Q: What surface of the target does the binder cover?

A: The target is the secreted effector protein PipB from Acaryochloris thomasi, possibly just one domain of it. The binder, a nanobody, lies across a surface made mostly of loops, where hydrophobic side chains mix with small and polar ones. All the structures and binding outcomes here come from computation, and none from measurement.

Q: The target sequence is: MNYRALLALTLFPLLLGSVAQAENPDHVKKLLKSGRCSKCDLTGADLAAANLRKANLQGADLTNANLNLADLTGANLSDANLTGASLVFVDFTGATLNGAQLTDAVIEGGDQFGRAGSFDKATLPNGIEARP

The starting nanobody, numbered straight along its chain, is: QVQLQESGGGLVQPGGSLRLSCAASGRIFIDDFASWFRQAPGKEREFVAVAWGKYDKTFYADSVQGRFTVSRDDAKNTVYLQMNSLKPEDTAVYYCAILREIAINKFEYYWGQGTQVTVSS

Backbone model:
């Protein structure tokens, strides 16, 4: 289903792009409306270009989510699972990524990741644990 | 696959303006990230600006925010960088780059050859 398979191109979306459907659309709606979705199931969510400034995503499951060009300024991503997430040109300024799992995540766009507020014990895209 | 050619660089005085153009040999897709990087002598290449067509969204390095404007003209397969209020520290070779998703979660950069911008009195 889920990834970039053509049907995953999917429901309400009539333009079939690279978007995977979220496993829990109610959690995506909660996040976009309130900015608070700790420990939510956001697997495969399309959050491209989303305004997630100061969002609480602590412990959220963002496995394979599309976050390209999302604004995560000041967001709390501590212990979030970002395995395989697409994070192209994301604004991490001041974000907290302590303990986050970034294995196989795609992080492009220069030094945006280096502008994070912290990422102690995060697992980096190459699988290595970050140190302060 | 896509070849990029920058133009519009040159010598300019502090406070001046330049407009860089980047012509693509093929189509620039709406999902492509059309971007600019720069490299000053003895420094690593650094991000300047990006335009993503899908959501008409742009993002800038802090050092250029408010002074530079990235744009794209998909009908002409061209990317632009308008540079205003130029400073000596903007002196660098400027590179156009297209970042394209070529398979699920696999991205490839296509780079131009660069154009020199020199800001000096």
């Amino acid at each position: 289903m889920n990834y970039r398979a053509l049907l995953a191109l999917t429901l309400f979306p009539l333009l079939l792009g690279s978007v995977a459907q979220a496993e829990n659309p109610d959690h995506v709606k909660k996040l976009l409306k309130s900015g608070r979705c700790s420990k939510c199931d956001l697997t495969g969510a399309d959050l491209a270009a989303a305004n997630l400034r100061k969002a609480n995503l602590q412990g959220a499951d963002l496995t394979n989510a599309n976050l390209n060009l999302a604004d995560l300024t000041g967001a709390n991503l501590s212990d979030a699972n970002l395995t395989g997430a697409s994070l192209v040109f994301v604004d991490f300024t001041g974000a907290t990524l302590n303990g986050a799992q970034l294995t196989d995540a795609v992080i492009e766009g220069g030094d945006q990741f280096g502008r994070a507020g912290s990422f102690d014990k995060a697992t980096l895209p190459n699988g290595i644990e970050a140190r302060p | 696959q896509v070849q990029l050619q920058e133009s519009g660089g040159g010598l300019v005085q502090p406070g001046g303006s330049l407009r860089l153009s980047c012509a693509a040999s093929g189509r620039i897709f709406i999902d492509d990230f059309a971007s600019w990087f720069r490299q000053a002598p003895g420094k690593e290449r650094e991000f300047v600006a990006v335009a993503w067509g899908k959501y008409d969204k742009t993002f800038y390095a802090d050092s250029v925010q408010g002074r530079f404007t990235v744009s794209r003209d998909d009908a002409k397969n061209t990317v632009y960088l308008q540079m205003n209020s130029l400073k000596p520290e903007d002196t660098a070779v400027y590179y156009c780059a297209i970042l394209r998703e070529i398979a699920i979660n696999k991205f490839e950069y296509y780079w131009g050859q660069g154009t020199q911008v020199t800001v000096s009195s």

The first trial changes the binder's phenylalanine 33 to tryptophan in CDR1 and phenylalanine 107 to tryptophan in CDR3. How does it fare?

A: It is expected to be a much weaker binder than the reference, meaning the best design so far, which here is the start. Phe33 rests on the target's Asn68, Leu69, Val88 and Phe89, and Phe107 on Val88 and Val106. With both enlarged, the nanobody cannot be placed reliably. The bigger rings may not fit, but neither mutation can be blamed separately.

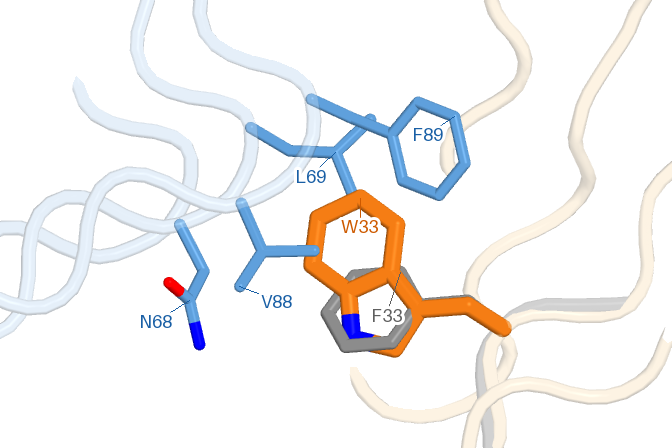
Phenylalanine 33 to tryptophan, overlaid on the earlier pose near Asn68, Leu69, Val88 and Phe89, with the old side chain gray, the new one orange and target residues blue. Each close-up shows one of several predicted models, with close polar atoms joined by dashes; the description keeps to bonds found in a majority of the models.

Q: What about lysine 54 to leucine in CDR2, with isoleucine 104 to leucine in CDR3?

A: Predicted binding is about the same. Neither original residue has a lasting contact. Leu54 grazes the target's Asn2, Leu104 meets its Leu7, and the binder's Asp31 gains backbone hydrogen bonds to Met1 and Asn2. This end of the target chain may be too mobile to offer much grip. The reference stays.

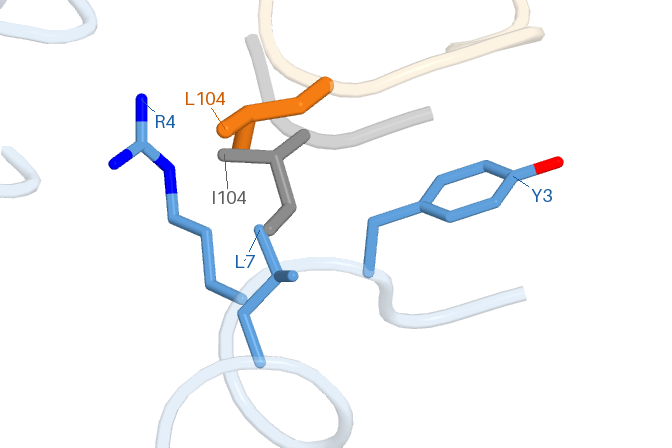
Isoleucine 104 to leucine, with the target's Tyr3, Arg4 and Leu7.

Q: And isoleucine 104 to arginine by itself?

A: This is expected to be an equally strong binder, and it is not kept. Like the isoleucine, the arginine finds no steady partner. Elsewhere, the binder's Phe59 picks up the target's Leu69, without evident benefit.

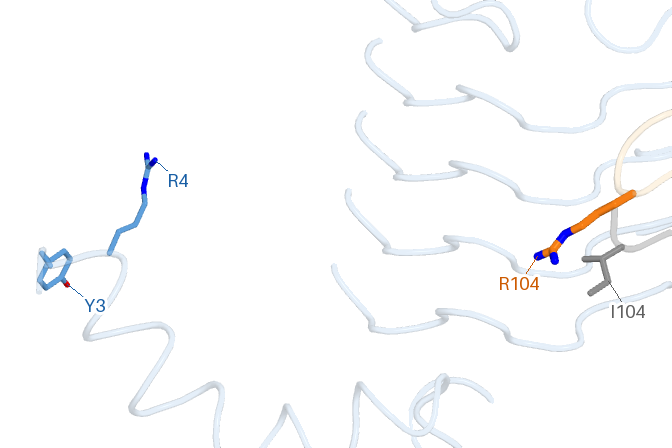
Isoleucine 104 to arginine, with the target's Tyr3 and Arg4.

Q: What does tyrosine 109 to tryptophan do in CDR3?

A: It leaves predicted binding much as it is. The tyrosine only brushes the target's Phe89, Glu108 and Gly109, while the broader tryptophan settles against Phe89 and Gly109. That closer fit is not enough to displace the reference.

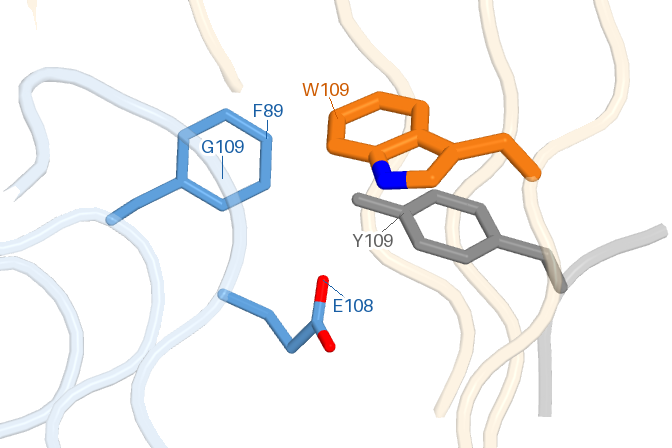
Tyrosine 109 to tryptophan, with the target's Phe89, Glu108 and Gly109.

Q: How about glutamate 101 to glycine, in the same loop?

A: The variant is expected to be a weaker binder and is dropped. Neither residue keeps hold of the target, so contacts do not explain the loss. Glycine frees the backbone, and one possibility is that CDR3 becomes too flexible.

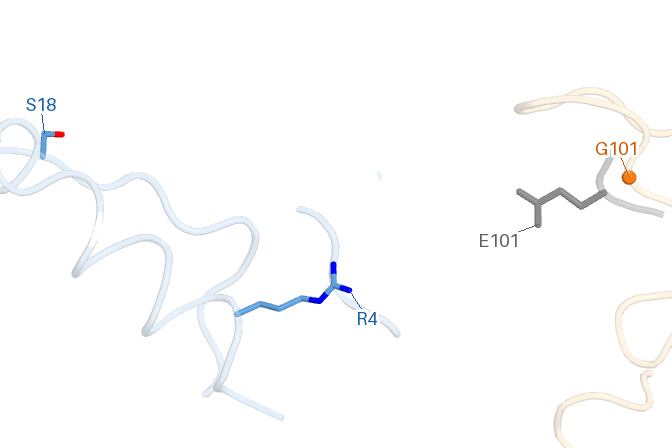
Glutamate 101 to glycine, with the target's Arg4 and Ser18.

Q: What comes of asparagine 105 to phenylalanine, also in CDR3?

A: This one is expected to be a stronger binder, and it becomes the reference. The asparagine makes a hydrogen bond to the backbone of the target's Gly84. The phenylalanine gives that up and lies across Asn64, Ala65, Asn66, Ala85 and Ser86, while the binder's Phe59 gains Leu69. Small side chains and peptide groups can offer a ring a flat bed, and covering it probably outweighs the lost bond.

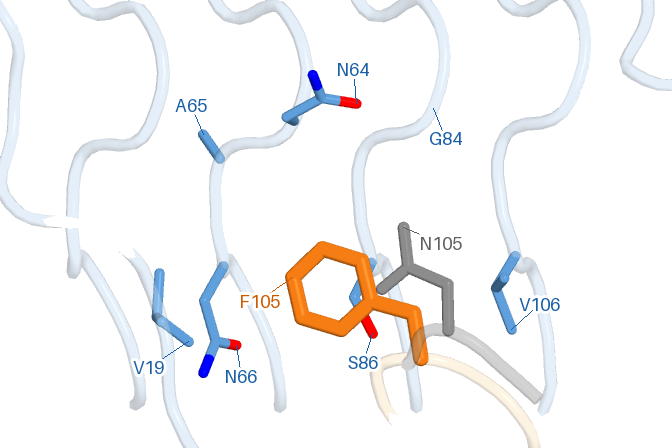
Asparagine 105 to phenylalanine, with the target's Asn64, Ala65, Asn66, Gly84 and Ser86.

Q: With Phe105 in place, what does alanine 103 to serine do?

A: No real change in binding is expected. This CDR3 position has no regular contact with the target before or after, so the added hydroxyl seems to have nothing to engage. Alanine stays.

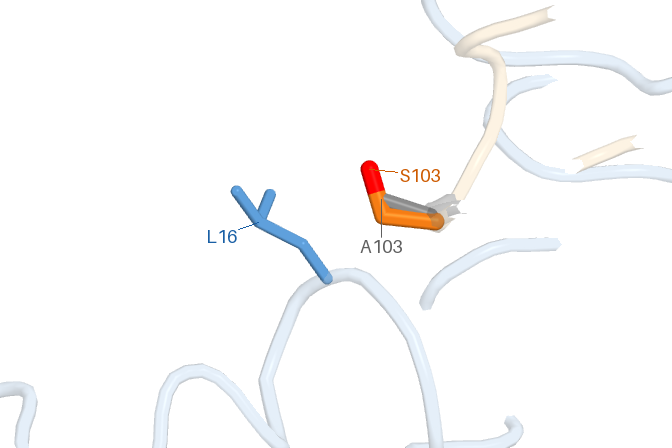
Alanine 103 to serine, with the target's Leu16.

Q: And phenylalanine 107 to valine?

A: A far weaker binder is expected, so phenylalanine is retained. Valine loses the target's Val88 and Val106 and touches Glu108 instead. The whole pose shifts: the binder's Phe105 gains the target's Asp104 and Val106, Tyr55 leaves Ala49, Lys57 leaves Leu69, and the salt bridge from Asp62 to the target's Arg115 breaks. Valine is hydrophobic too, so the ring's reach and shape probably help hold the nanobody in position.

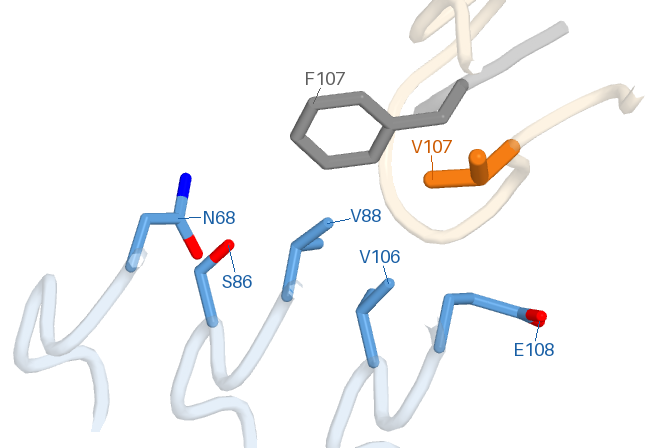
Phenylalanine 107 to valine, with the target's Val88, Val106 and Glu108.

Q: What happens with isoleucine 104 to arginine on the present reference?

A: Now it is expected to make a stronger binder, and it is carried forward. Where isoleucine has no stable contact, arginine forms a hydrogen bond to the backbone of the target's Asn64. The binder's Lys57 also gains one to the backbone of Ala49. The same mutation makes no difference beside Asn105, so Phe105, which itself touches Asn64, may set the loop where arginine can reach.

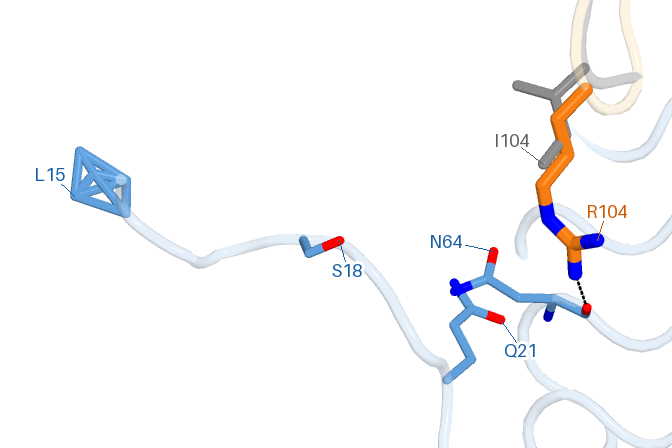
Isoleucine 104 to arginine, with the target's Leu15, Ser18, Gln21 and Asn64.

Q: What about serine 35 to methionine in CDR1, with phenylalanine 105 to glutamate?

A: The pair is expected to give a much weaker binder and is discarded. In the reference, Ser35 just reaches the target's Phe89, and Phe105 covers the patch around Asn66. The variant has no dependable pose. Methionine could crowd Phe89, and glutamate puts a charge where a ring lies flat, but this trial cannot separate the effects.

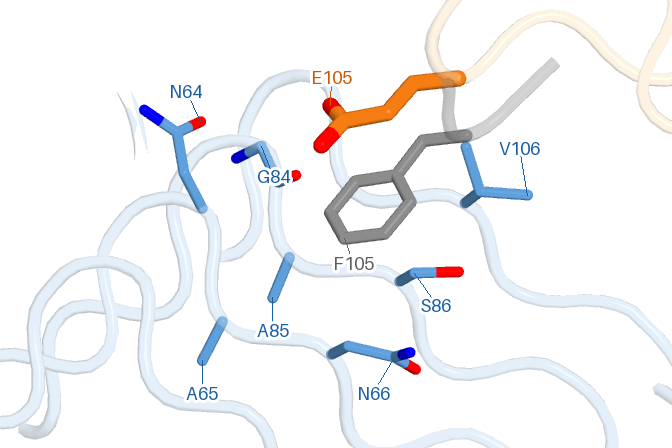
Phenylalanine 105 to glutamate, with the target's Asn64, Ala65, Asn66, Ala85 and Ser86.

Q: And tyrosine 55 to methionine with phenylalanine 59 to leucine, both in CDR2?

A: This is expected to be a comparable binder, so the reference stands. Met55 only skims the target's Ala48 and Ala49, which the tyrosine presses against. Leu59 keeps Leu69 but exchanges Asp91 for Phe89 and Gln112. The binder's Trp52 trades Asn68 for Ala49, and Lys57 loses its backbone hydrogen bond. Gains and losses may roughly cancel.

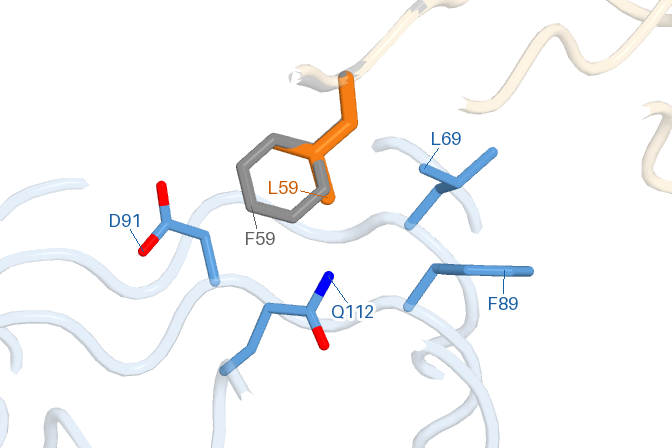
Phenylalanine 59 to leucine, with the old binder overlaid on the new pose beside the target's Leu69, Phe89, Asp91 and Gln112.

Q: How does leucine 99 to alanine fare in CDR3?

A: It is expected to be a weaker binder and is set aside. Leucine sits against the target's Phe89 and Glu108, and alanine reaches neither. The shorter side chain probably leaves a gap in the hydrophobic wall around Phe89.

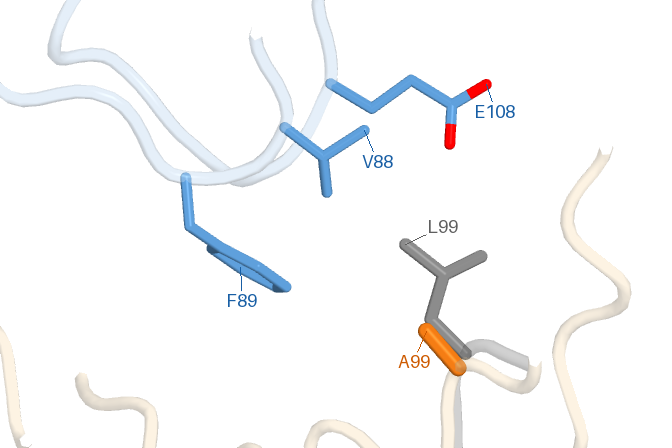
Leucine 99 to alanine, with the target's Val88, Phe89 and Glu108.

Q: What about tyrosine 109 to threonine?

A: Predicted binding hardly moves, and the reference is unchanged. Threonine loses the tyrosine's glancing contacts with the target's Phe89, Glu108 and Gly109, which suggests that they contribute little.

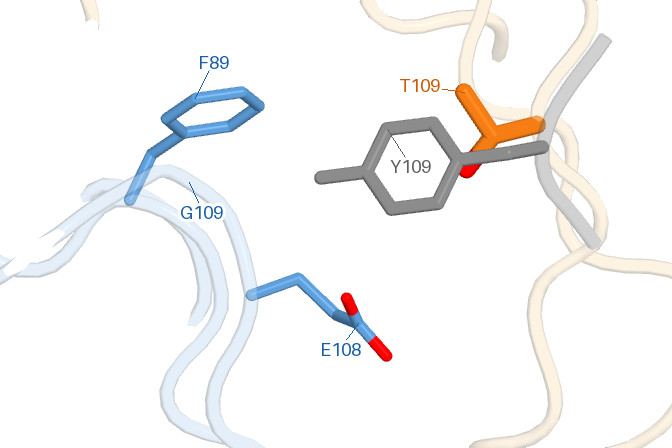
Tyrosine 109 to threonine, with the target's Phe89, Glu108 and Gly109.

Q: And phenylalanine 107 to glutamate?

A: This variant is expected to be a far weaker binder and goes no further. No reliable pose emerges. The ring's partners, the target's Val88 and Val106, are hydrophobic and would likely offer a carboxylate nothing in return for shedding its water.

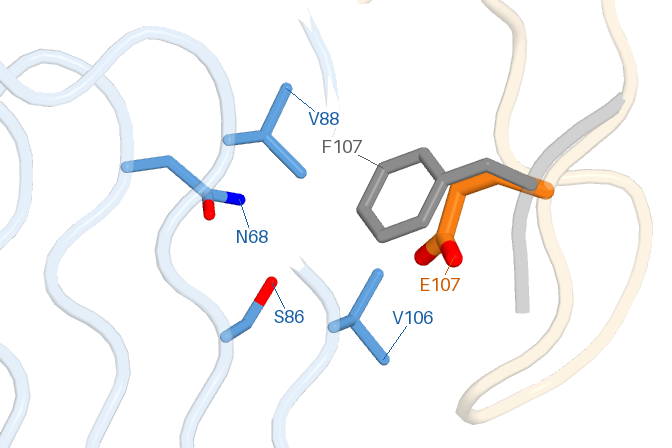
Phenylalanine 107 to glutamate, overlaid on the earlier pose near the target's Val88 and Val106.

Q: What does phenylalanine 105 to tryptophan give?

A: The expectation is a weaker binder, so Phe105 remains. Tryptophan keeps the target's Asn66 and Ser86, adds Val106 and forms a hydrogen bond to the Gly84 backbone, but loses Asn64, Ala65 and Ala85. Both asparagine and tryptophan make that bond and both trail phenylalanine, so fit to the patch seems to matter more.

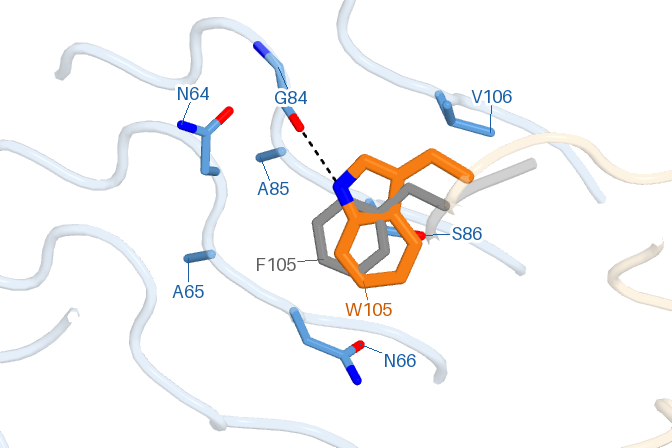
Phenylalanine 105 to tryptophan, with the target's Asn64, Ala65, Asn66, Gly84, Ser86 and Val106.

Q: How about phenylalanine 107 to glutamine?

A: It is expected to be a much weaker binder and is not adopted. The packing on the target's Val88 and Val106 gives way to an uncertain pose. Glutamine is neutral, so charge alone is unlikely to explain the glutamate result. Together with valine, these variants point to a need for a sizeable hydrophobic ring.

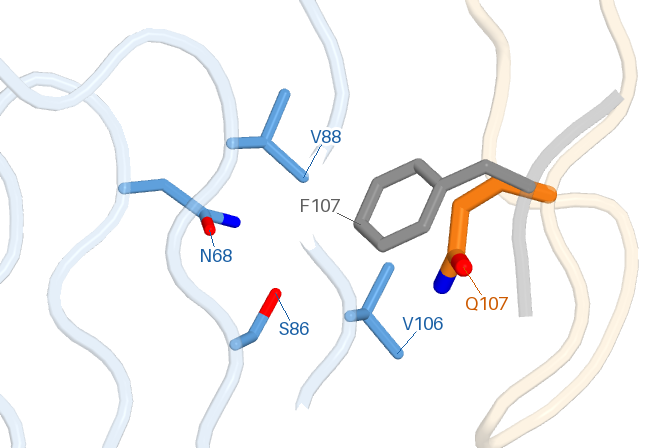
Phenylalanine 107 to glutamine, overlaid on the earlier pose near the target's Val88 and Val106.

Q: And serine 35 to phenylalanine with phenylalanine 105 to leucine?

A: Here a much weaker binder is expected, and the reference holds. The prediction cannot settle on a pose. A ring at 35 may collide with the target's Phe89, and leucine may cover the Asn66 patch poorly. Both variants that enlarge Ser35 also replace Phe105, so the cause stays open.

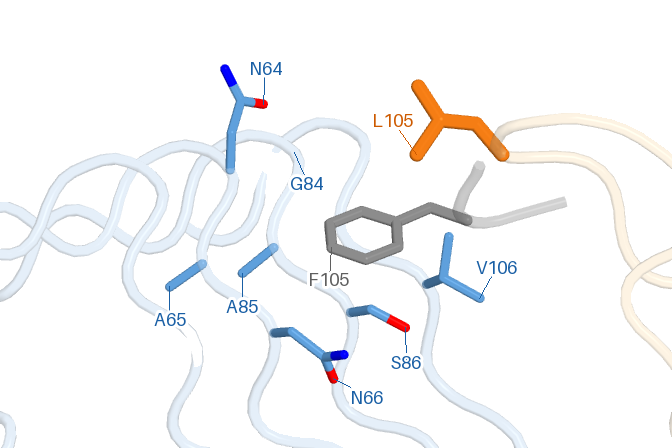
Phenylalanine 105 to leucine, overlaid on the earlier pose near the target's Asn64, Ala65, Asn66, Ala85 and Ser86.

Q: What about phenylalanine 59 to histidine with tyrosine 109 to tryptophan?

A: Together they are expected to make a stronger binder, which becomes the reference. His59 gives up the target's Leu69 but stays against Asp91, a plausible neighbor for a polar ring. Trp109 turns the tyrosine's light touch into packing on Phe89 and Gly109 and a hydrogen bond to Glu108. Tryptophan alone makes no difference in the starting design, where that bond is absent, and histidine is never tried alone, so neither can take sole credit.

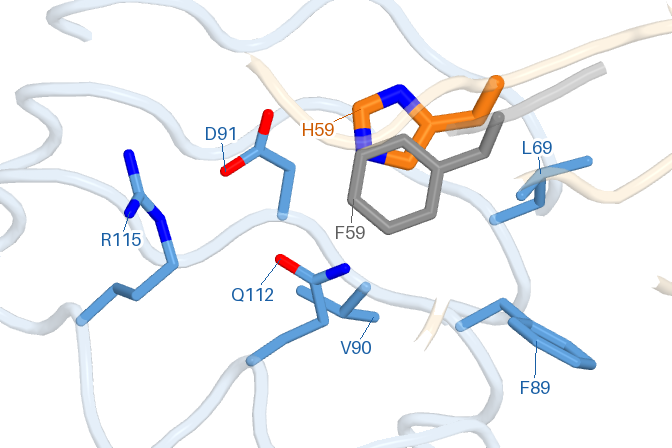
Phenylalanine 59 to histidine, with the target's Leu69, Phe89, Asp91, Gln112 and Arg115.

Q: Which design is best overall?

A: That one, which carries His59, Arg104, Phe105 and Trp109. It is expected to be a far stronger binder than the start, and its interface is predicted with confidence.

Its sequence is: QVQLQESGGGLVQPGGSLRLSCAASGRIFIDDFASWFRQAPGKEREFVAVAWGKYDKTHYADSVQGRFTVSRDDAKNTVYLQMNSLKPEDTAVYYCAILREIARFKFEWYWGQGTQVTVSS

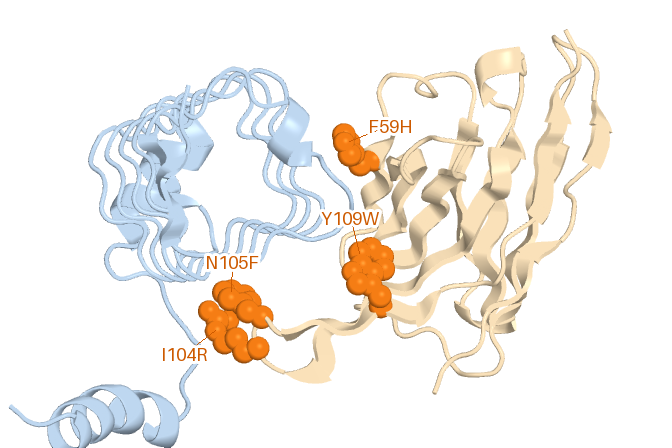
The whole final complex, with the target pale blue, the binder pale orange and the side chains that differ from the start as orange spheres.

Q: What does this target want from a binder?

A: The predictions favor a largely hydrophobic cradle for the target's Phe89, formed here by the binder's Phe33, Ser35, Phe37, Phe47, Val50, Leu99 and Trp109. They favor phenylalanine at 107 against Val88 and Val106, and phenylalanine at 105 across the patch of Asn64, Ala65, Asn66, Ala85 and Ser86. With that ring at 105, arginine at 104 is preferred and reaches the Asn64 backbone. His59 beside Asp91 and Trp109 bonded to Glu108 are favored as a pair. Trp52, Tyr55 and Lys57 cover the side around Ala48, Ala49 and Leu69, and Asp62 pairs with Arg115, though none of these is tested alone.

The predictions argue most strongly against small or polar residues at 107, and also against tryptophan at 105, alanine at 99 and glycine at 101. Larger residues at 33 and 35 call for caution, although they appear only in paired mutations. Extra contacts with the beginning of the target chain bring no predicted gain.